Student: The target is an invasion associated locus B family protein from Pseudomonadota.

Target sequence: MSLRILFFSIICLLSFEQKIFAQIKLDGQFKNWTAQNTNINGQQVCYAVSSPVASDPKGLNRAESRIFVSFRPNDKIQNEISVTSGYNYKASSRVNVAIDKKEFKFETEDNFAWLTKYEEEVAMIELMRKSSQAKISATSAKGSKTIDTFSLSGFSDAYEAAKKKCNFI

Starting minibinder sequence: DEEMIAALEAQLKATEEAYQRAKKALGDAQNSSDATQEEIIQLQNIVQRLFNVIYVLELQLIYWRRKLRAEQAQ

Modelled complex:
């Protein structure tokens, strides 16, 4: 009886959201990384995405922290790297991403951060394929400082799945 | 460009509404003694995927709004 009610709730959610869910497809789960694709206004977007495995400070009230590597074939964009720390960034601040002994500085707007140069994106991706973790340091508009640690386990597989799905192979 | 922004805004609104409904369904399942772990995991995955789509939509909106402002400044 109660299990049927929960199944009914899931079925109703899927029924109401069928058009949106048809636009969101899982291409694979690769340890700590997920490959997804989404149709946005007739344009395919494919991405590898991950969530932190550790955060400092713990329990800060903020939205989700994520790192994305994206492909947008209709715009002829590949290897687009973006980050959110789950809050609006301090004005004019940069986000620091450290992988091994290399650092990458991301430009910010609102709760978004990205690399602006293609050659830096390629270099960062090559390093992500060979490394175990990335640490993302940022400052919120309210002055909170955070470090989010992302595992890179599974990144290479998720990246290749997203790249293949959007036909960049 | 104004047409692309309007289409992105419409899709964002619809996706945000679906996100809020999925979050509510997840919360209801987590508070129910009858929810299975599999059902909760499925709802968690739906919520996470919708969050990712919202992020990608908003990032594209920033790009197109900047492009429109640059065109209007000329």
């Amino acid at each position: 009886m109660s299990l049927r009610i929960l199944f009914f709730s899931i079925i109703c959610l899927l029924s109401f959201e069928q058009k949106i869910f048809a636009q969101i497809k899982l291409d694979g789960q690769f340890k700590n990384w997920t490959a997804q694709n989404t149709n946005i206004n007739g344009q395919q977007v494919c991405y590898a995405v991950s969530s932190p495995v550790a955060s400092d400070p713990k329990g800060l009230n903020r939205a989700e922290s994520r790192i994305f590597v994206s492909f947008r074939p209709n715009d002829k964009i590949q290897n687009e790297i973006s980050v959110t720390s789950g809050y609006n960034y301090k004005a004019s601040s940069r986000v620091n991403v450290a992988i091994d002994k290399k650092e990458f500085k991301f430009e910010t707007e609102d709760n978004f951060a990205w690399l602006t140069k293609y050659e830096e994106e390629v270099a960062m991706i090559e390093l992500m394929r060979k490394s175990s973790q990335a640490k993302i340091s940022a400052t919120s508009a309210k002055g909170s400082k955070t470090i989010d640690t992302f595992s890179l386990s599974g990144f290479s597989d998720a990246y290749e799945a997203a790249k293949k799905k959007c036909n960049f192979i | 460009d104004e047409e692309m922004i309007a289409a992105l805004e419409a899709q964002l609104k619809a996706t945000e509404e679906a996100y809020q409904r999925a979050k509510k369904a997840l919360g209801d399942a987590q508070n129910s003694s009858d929810a299975t772990q599999e059902e909760i995991i499925q709802l968690q995955n739906i919520v996470q995927r919708l969050f990712n789509v919202i992020y990608v939509l908003e990032l594209q909106l920033i790009y197109w709004r900047r492009k429109l402002r640059a065109e209007q400044a000329q």

All structures and binding effects discussed here are computed, not measured.

How does the binder fare with S32L/E39M?

Tutor: Binder S32, in a loop, has no consistent partner, while E39 in helix 2 rests against target I10. This candidate scores below the starting design, which remains the parent sequence. L32 reaches target L3, and M39 meets target L3, L6, F7 and I10. However, the binder shifts and helix 1 loses contacts around target I40, which may outweigh the new hydrophobic packing.

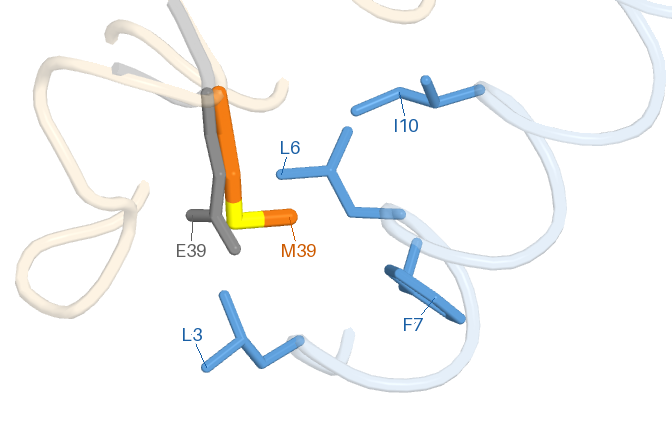
E39M beside target L3, L6, F7 and I10 (blue), with the old side chain gray, the new one orange and the old binder overlaid on the new pose. Only one of the repeated predictions is pictured each time, with dashes for its possible hydrogen bonds; the text follows the consensus of the predictions, so the two can differ.

Student: What about N52E?

Tutor: Binder N52, in helix 2, hydrogen-bonds to target Q36 and R66 and lies against V49 and F68. The mutation is computed to be strongly unfavorable. E52 only grazes target I24 and Q36, and the binder moves. An amide both donates and accepts hydrogen bonds, so it probably suits this partly hydrophobic site better than a charged acceptor.

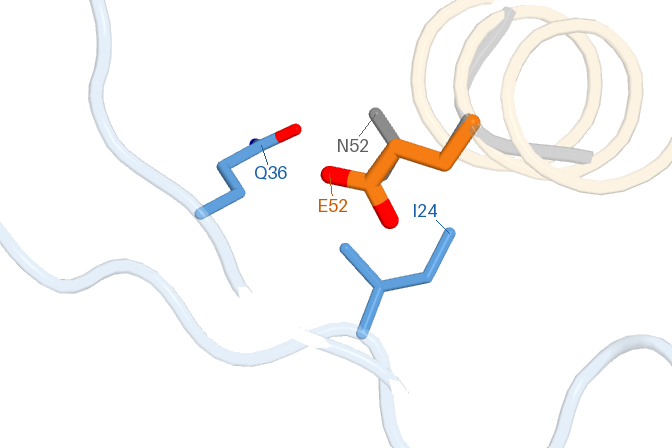
N52E near target I24 and Q36, with the old binder overlaid on the new pose.

Student: And R49I?

Tutor: Binder R49, in helix 2, lies along target I24, L26 and Q36. This candidate scores above the parent sequence and replaces it. I49 keeps target I24 and Q36, while binder Y63 gains contact with target D75. Arginine has no salt bridge here, so a compact hydrophobic side chain may cover the patch without the cost of burying a charge.

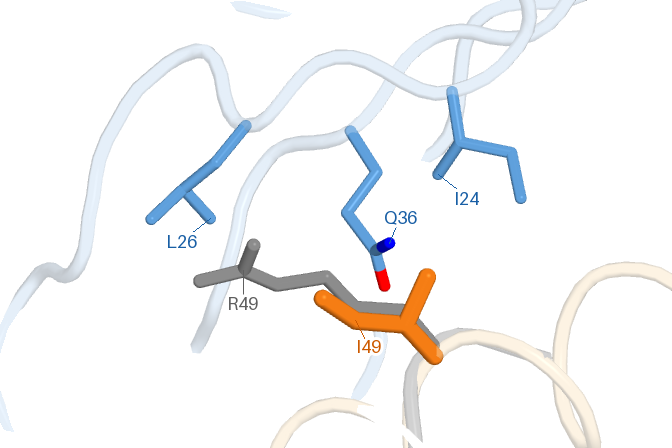
R49I with target I24, L26 and Q36.

Student: What does V53K/V56R do?

Tutor: In helix 2, V53 touches target I24, and V56 sits among target I40, V45, Y47 and F68. The pair scores far below the parent sequence. No reliable binding arrangement emerges, so the new contacts are unknown. Two long, charged side chains plausibly fit this hydrophobic surface poorly.

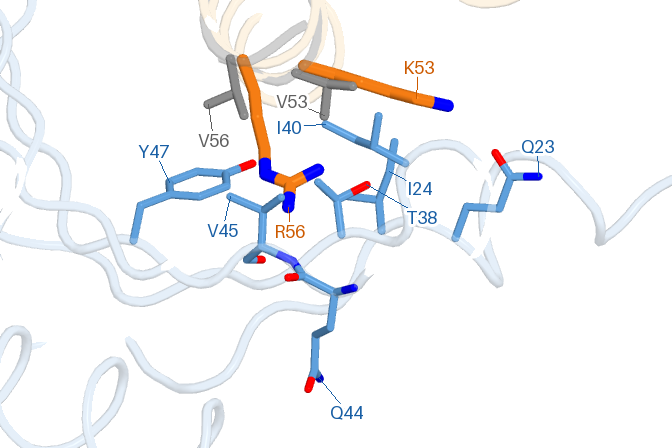
V53K/V56R overlaid on the earlier pose, near target I24, I40, V45 and Y47.

Student: How about A18S/Y55W?

Tutor: Binder A18, in helix 1, brushes target I20. Y55, in helix 2, contacts target F68, S82, V83, T84 and F112, hydrogen-bonding to S82 and the V83 backbone. Together, the mutations are computed to be highly unfavorable. S18 skims target F16 and I20, while W55 keeps the tyrosine's neighbors but neither hydrogen bond. Losing the hydroxyl may be responsible, though A18S could contribute.

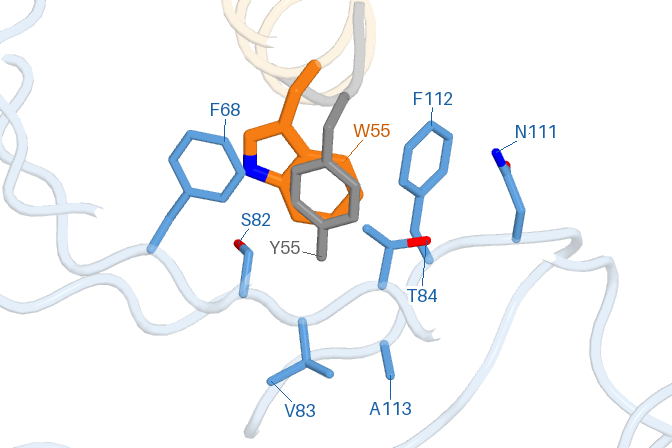
Y55W among target F68, S82, V83, T84 and F112.

Student: What happens with I46R/V56W?

Tutor: Binder I46, in helix 2, lightly touches target F21, and V56 occupies the hydrophobic patch around target Y47. The result is about level with the parent sequence, so neither mutation is kept. R46 meets target E17. W56 retains the valine's partners, adds target R72 and hydrogen-bonds to target S70. A large ring seems tolerable here, although contacts lost by binder Q11 and I49 may offset the gains.

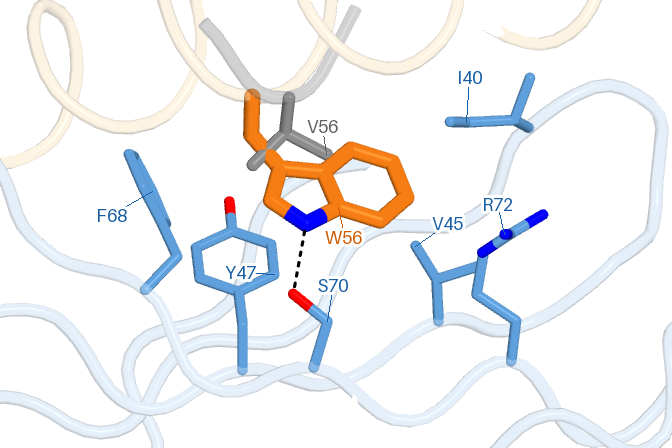
V56W with target I40, V45, Y47, F68, S70 and R72.

Student: And V53A/W64Y?

Tutor: Binder V53 leans on target I24, while W64, further along helix 2, scarcely reaches target D75. This combination is computed to be favorable and joins R49I in the parent sequence. A53 still touches target I24, Y64 hydrogen-bonds to target D75, and binder M4 and L8 settle against target I40. The new bond or the smaller side chain could help, but their effects are not separated.

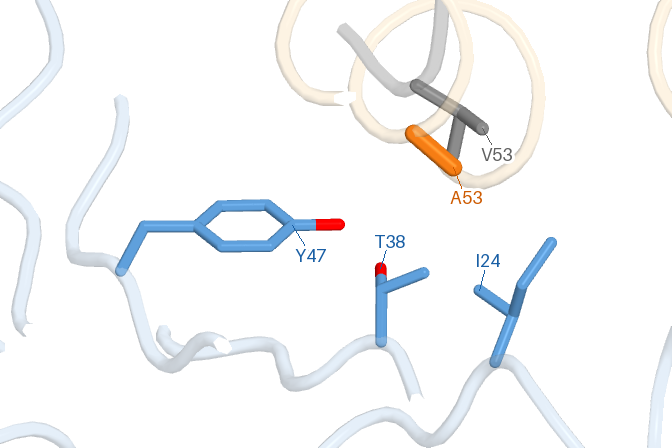
V53A beside target I24, T38 and Y47.

Student: What comes of Y55V/R66Q?

Tutor: Binder Y55 holds its hydrogen-bonded site around target S82. Binder R66, late in helix 2, forms a salt bridge with target E109 and touches W114. The candidate scores far below the parent sequence. The binder adopts a different pose, with V55 against target Y47 and F68, and Q66 hydrogen-bonded to target E80. Removing both ring and charge probably loosens what orients the helix.

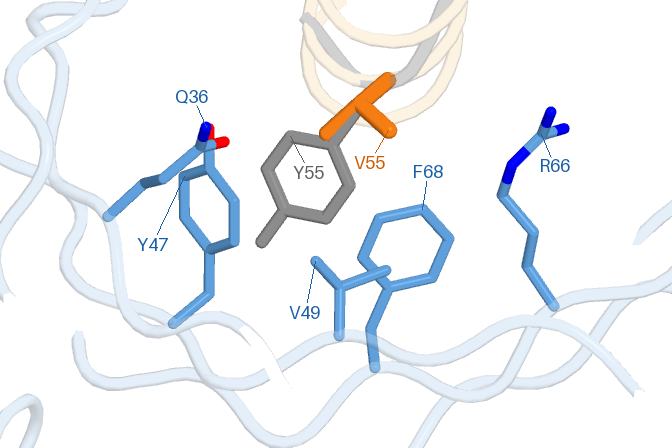
Y55V near target Y47, V49 and F68, with the old binder overlaid on the new pose.

Student: How does Y55I/V56R compare?

Tutor: Binder Y55 spans target F68 to F112, while V56 now contacts target V45, Y47 and F68. The change is computed to be unfavorable. The binder sits differently: I55 meets target I24, Y47, R66 and F68, and R56 touches target I40 and hydrogen-bonds to the N39 backbone. These contacts apparently cannot replace the tyrosine's interactions and the valine's hydrophobic fit.

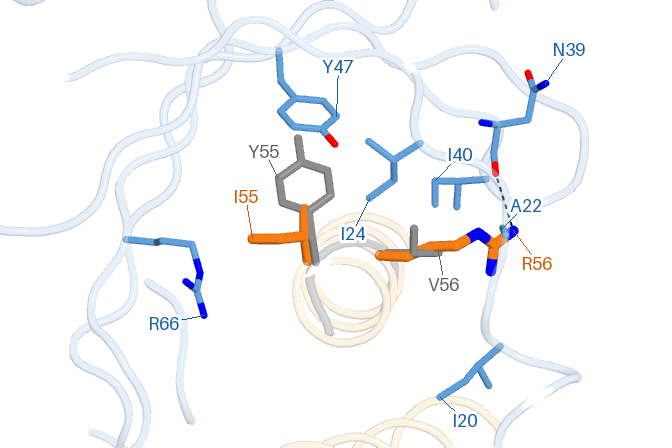
Y55I/V56R near target I24, N39, I40, Y47 and R66, with the old binder overlaid on the new pose.

Student: What about F51R/N52E?

Tutor: Binder F51, in helix 2, rests on target E64 and R66, and N52 bonds to target Q36 and R66. This pair scores below the parent sequence. In a shifted pose, R51 finds no lasting partner, while E52 forms a salt bridge with target R66. That charge pairing seems insufficient to repay the lost packing and amide hydrogen bonds.

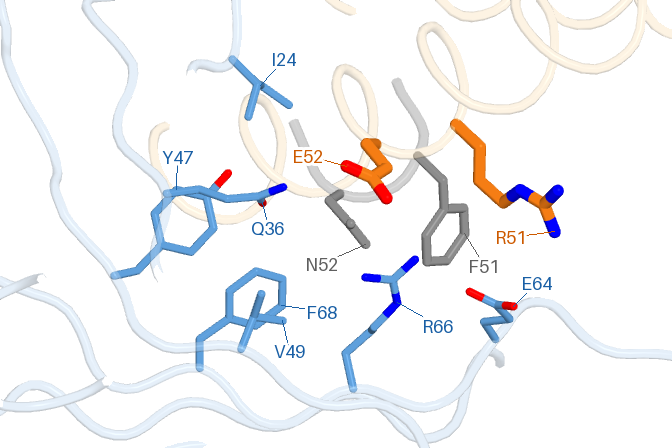
F51R/N52E with target Q36, V49, E64, R66 and F68.

Student: And N52E/E58Q?

Tutor: Binder N52 links target Q36 and R66, and E58, in helix 2, lies against target F112. The mutations are computed to be very unfavorable. Q58 keeps that contact, but E52 only skims target Q36, Y47, V49 and R66. N52E is the likelier cause, since it carries a large predicted penalty by itself.

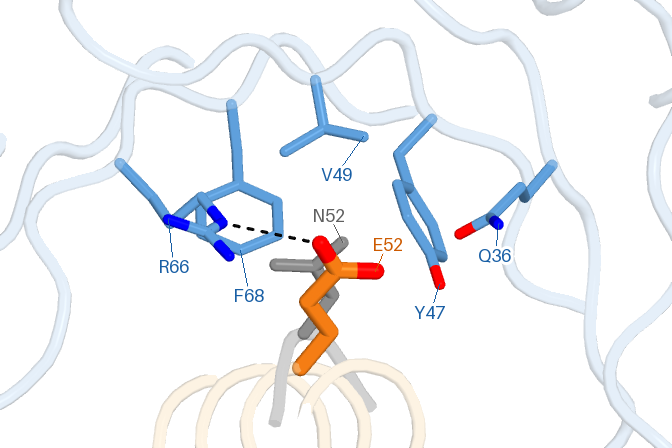
N52E among target Q36, Y47, V49, R66 and F68.

Student: What does A53N/V56E give?

Tutor: Binder A53 touches target I24, and V56 meets target V45, Y47 and F68. The candidate scores far below the parent sequence. The binder shifts, leaving N53 without a stable contact and E56 just brushing target Y47. Polar groups are costly to strip of water, which may explain why candidates with either charge at position 56 fare poorly.

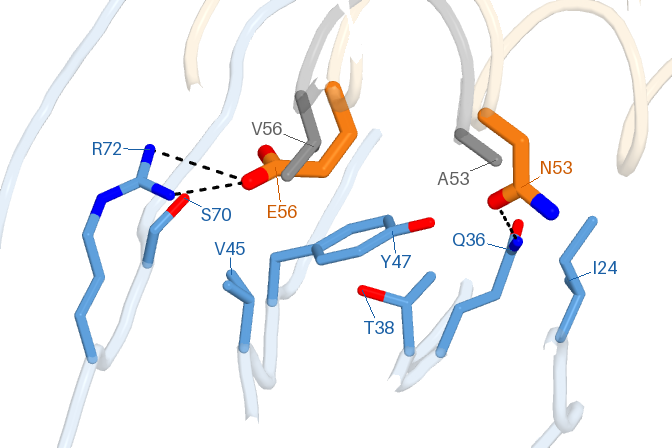
A53N/V56E beside target I24, V45 and Y47.

Student: How about F51L/L59Y?

Tutor: Binder F51 contacts target E64 and R66, while L59, in helix 2, lies against target F112 and W114. This candidate scores above the parent sequence, and both mutations carry forward. L51 retains target E64. Y59 keeps both aromatic partners, reaches target S82 and hydrogen-bonds to target E80. Binder Y55 trades its bond to target S82 for one to the E64 backbone. Tyrosine plausibly suits the mixed aromatic and polar surroundings of position 59, though F51L may share the credit.

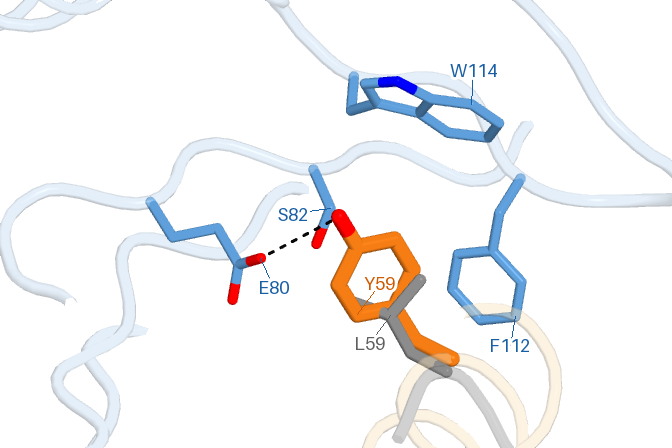
L59Y with target E80, S82, F112 and W114.

Student: What is the effect of E58M?

Tutor: Binder E58 now hydrogen-bonds to target N111 as well as touching F112. The mutation is computed to be roughly neutral and is not kept. M58 preserves the contact with target F112 without the bond, suggesting that the bond adds little overall.

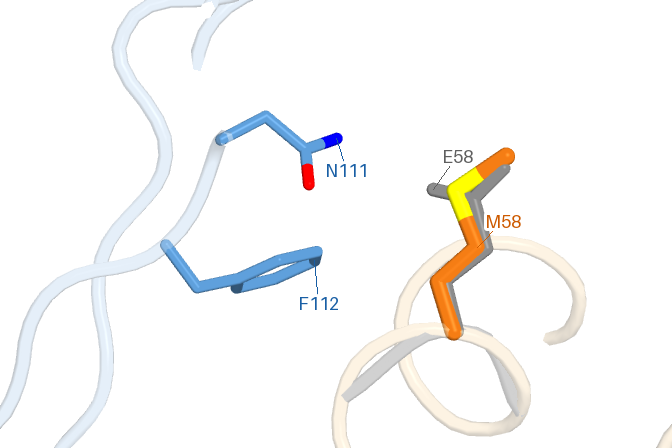
E58M beside target N111 and F112.

Student: And E39D/Q48H?

Tutor: Binder E39 touches target I10, and Q48, also in helix 2, hydrogen-bonds to target R66. The candidate scores about even with the parent sequence, which stays. D39 contacts target L6 and I10, while H48 grazes target Q36, E64 and R66. The glutamine's bond looks dispensable, unless the two mutations offset each other.

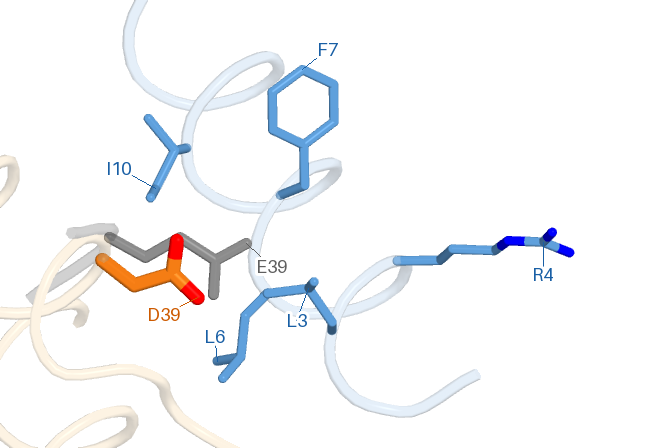
E39D near target L3, R4, L6, F7 and I10.

Student: What happens with I49R/N52V?

Tutor: Binder I49 contacts target L26 and Q36, and its backbone hydrogen-bonds to the latter. N52 bonds to target Q36 and R66 and touches V49. The pair is computed to be unfavorable. R49 reaches target F21 and bonds to the I24 backbone, while V52 rests against target Y47 and F68. Undoing R49I and removing the amide could both contribute.

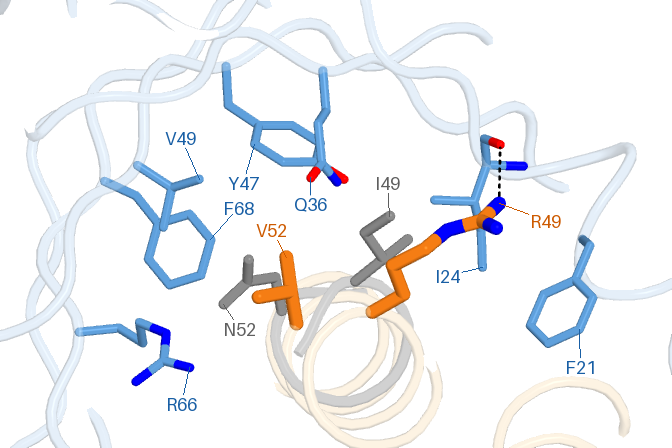
I49R/N52V with target F21, I24, Q36, Y47, R66 and F68.

Student: How does E39Q fare?

Tutor: Binder E39 sits against target I10. The prediction is essentially unchanged, and the parent sequence stands. Q39 keeps that contact, and binder D34 gains contacts with target M1 and S2. The negative charge at position 39 appears unnecessary.

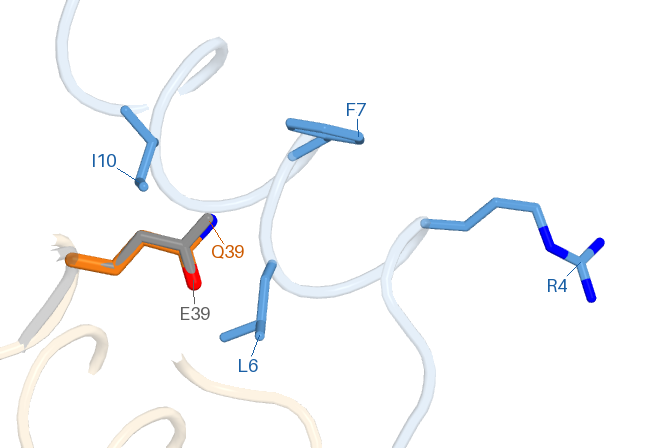
E39Q beside target R4, L6, F7 and I10.

Student: What about L50M/R69V?

Tutor: In helix 2, L50 touches target F21 and R69 forms a salt bridge with target E109. This candidate scores on a par with the parent sequence and is not adopted. M50 keeps target F21, while V69 has no regular partner. Binder R66 also pairs with target E109, perhaps making the second bridge redundant.

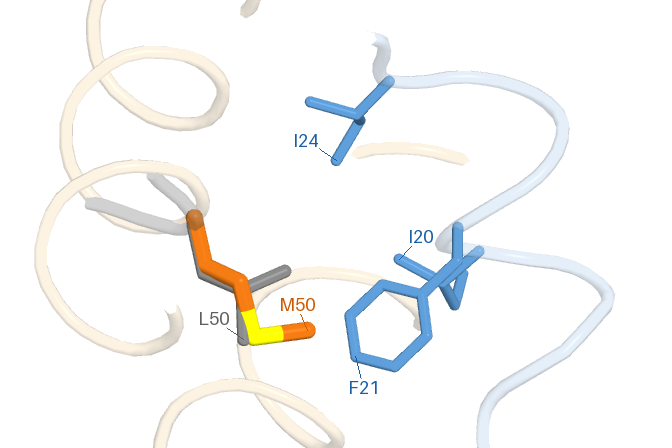
L50M with target I20, F21 and I24.

Student: Which design comes out best overall?

Tutor: The one carrying R49I/F51L/V53A/L59Y/W64Y. It scores far above the starting design, and its interface is predicted with confidence.

Final sequence: DEEMIAALEAQLKATEEAYQRAKKALGDAQNSSDATQEEIIQLQNIVQILLNAIYVLEYQLIYYRRKLRAEQAQ

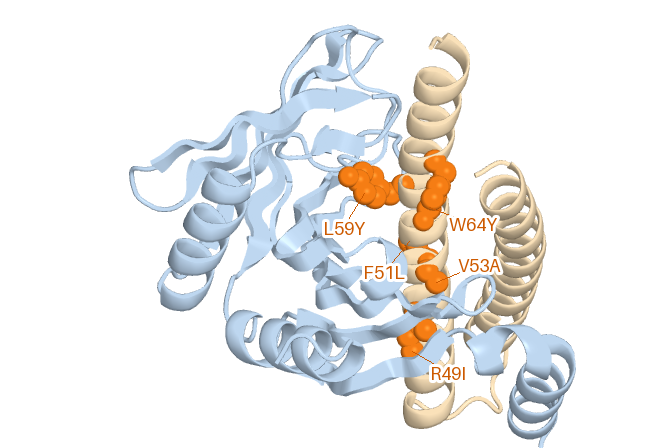
The final complex, with the target pale blue, the binder pale orange and side chains that differ from the start as orange spheres.

Student: What does this target want from a binder?

Tutor: The predictions favor an interface carried by helix 2, with helix 1 supporting it around target I40. At the center, they prefer asparagine at binder position 52, bonding to target Q36 and R66, a hydrogen-bonding tyrosine at 55, and a hydrophobic residue at 56 against target Y47 and F68.

Around that core, they favor isoleucine at binder position 49 and a small nonpolar residue at 53. Tyrosines at 59 and 64 reach target E80 and D75, although each comes with a second mutation, so its own benefit is uncertain. Binder R66 keeps a salt bridge with target E109, while binder positions 48, 50, 58 and 69 appear more tolerant.

The predictions argue against glutamate at binder position 52 and, on the evidence of paired mutations, against replacing Y55 or putting charged or strongly polar side chains at 53 and 56. They also discourage adding hydrophobic contacts at the edge when doing so pulls the binder out of position.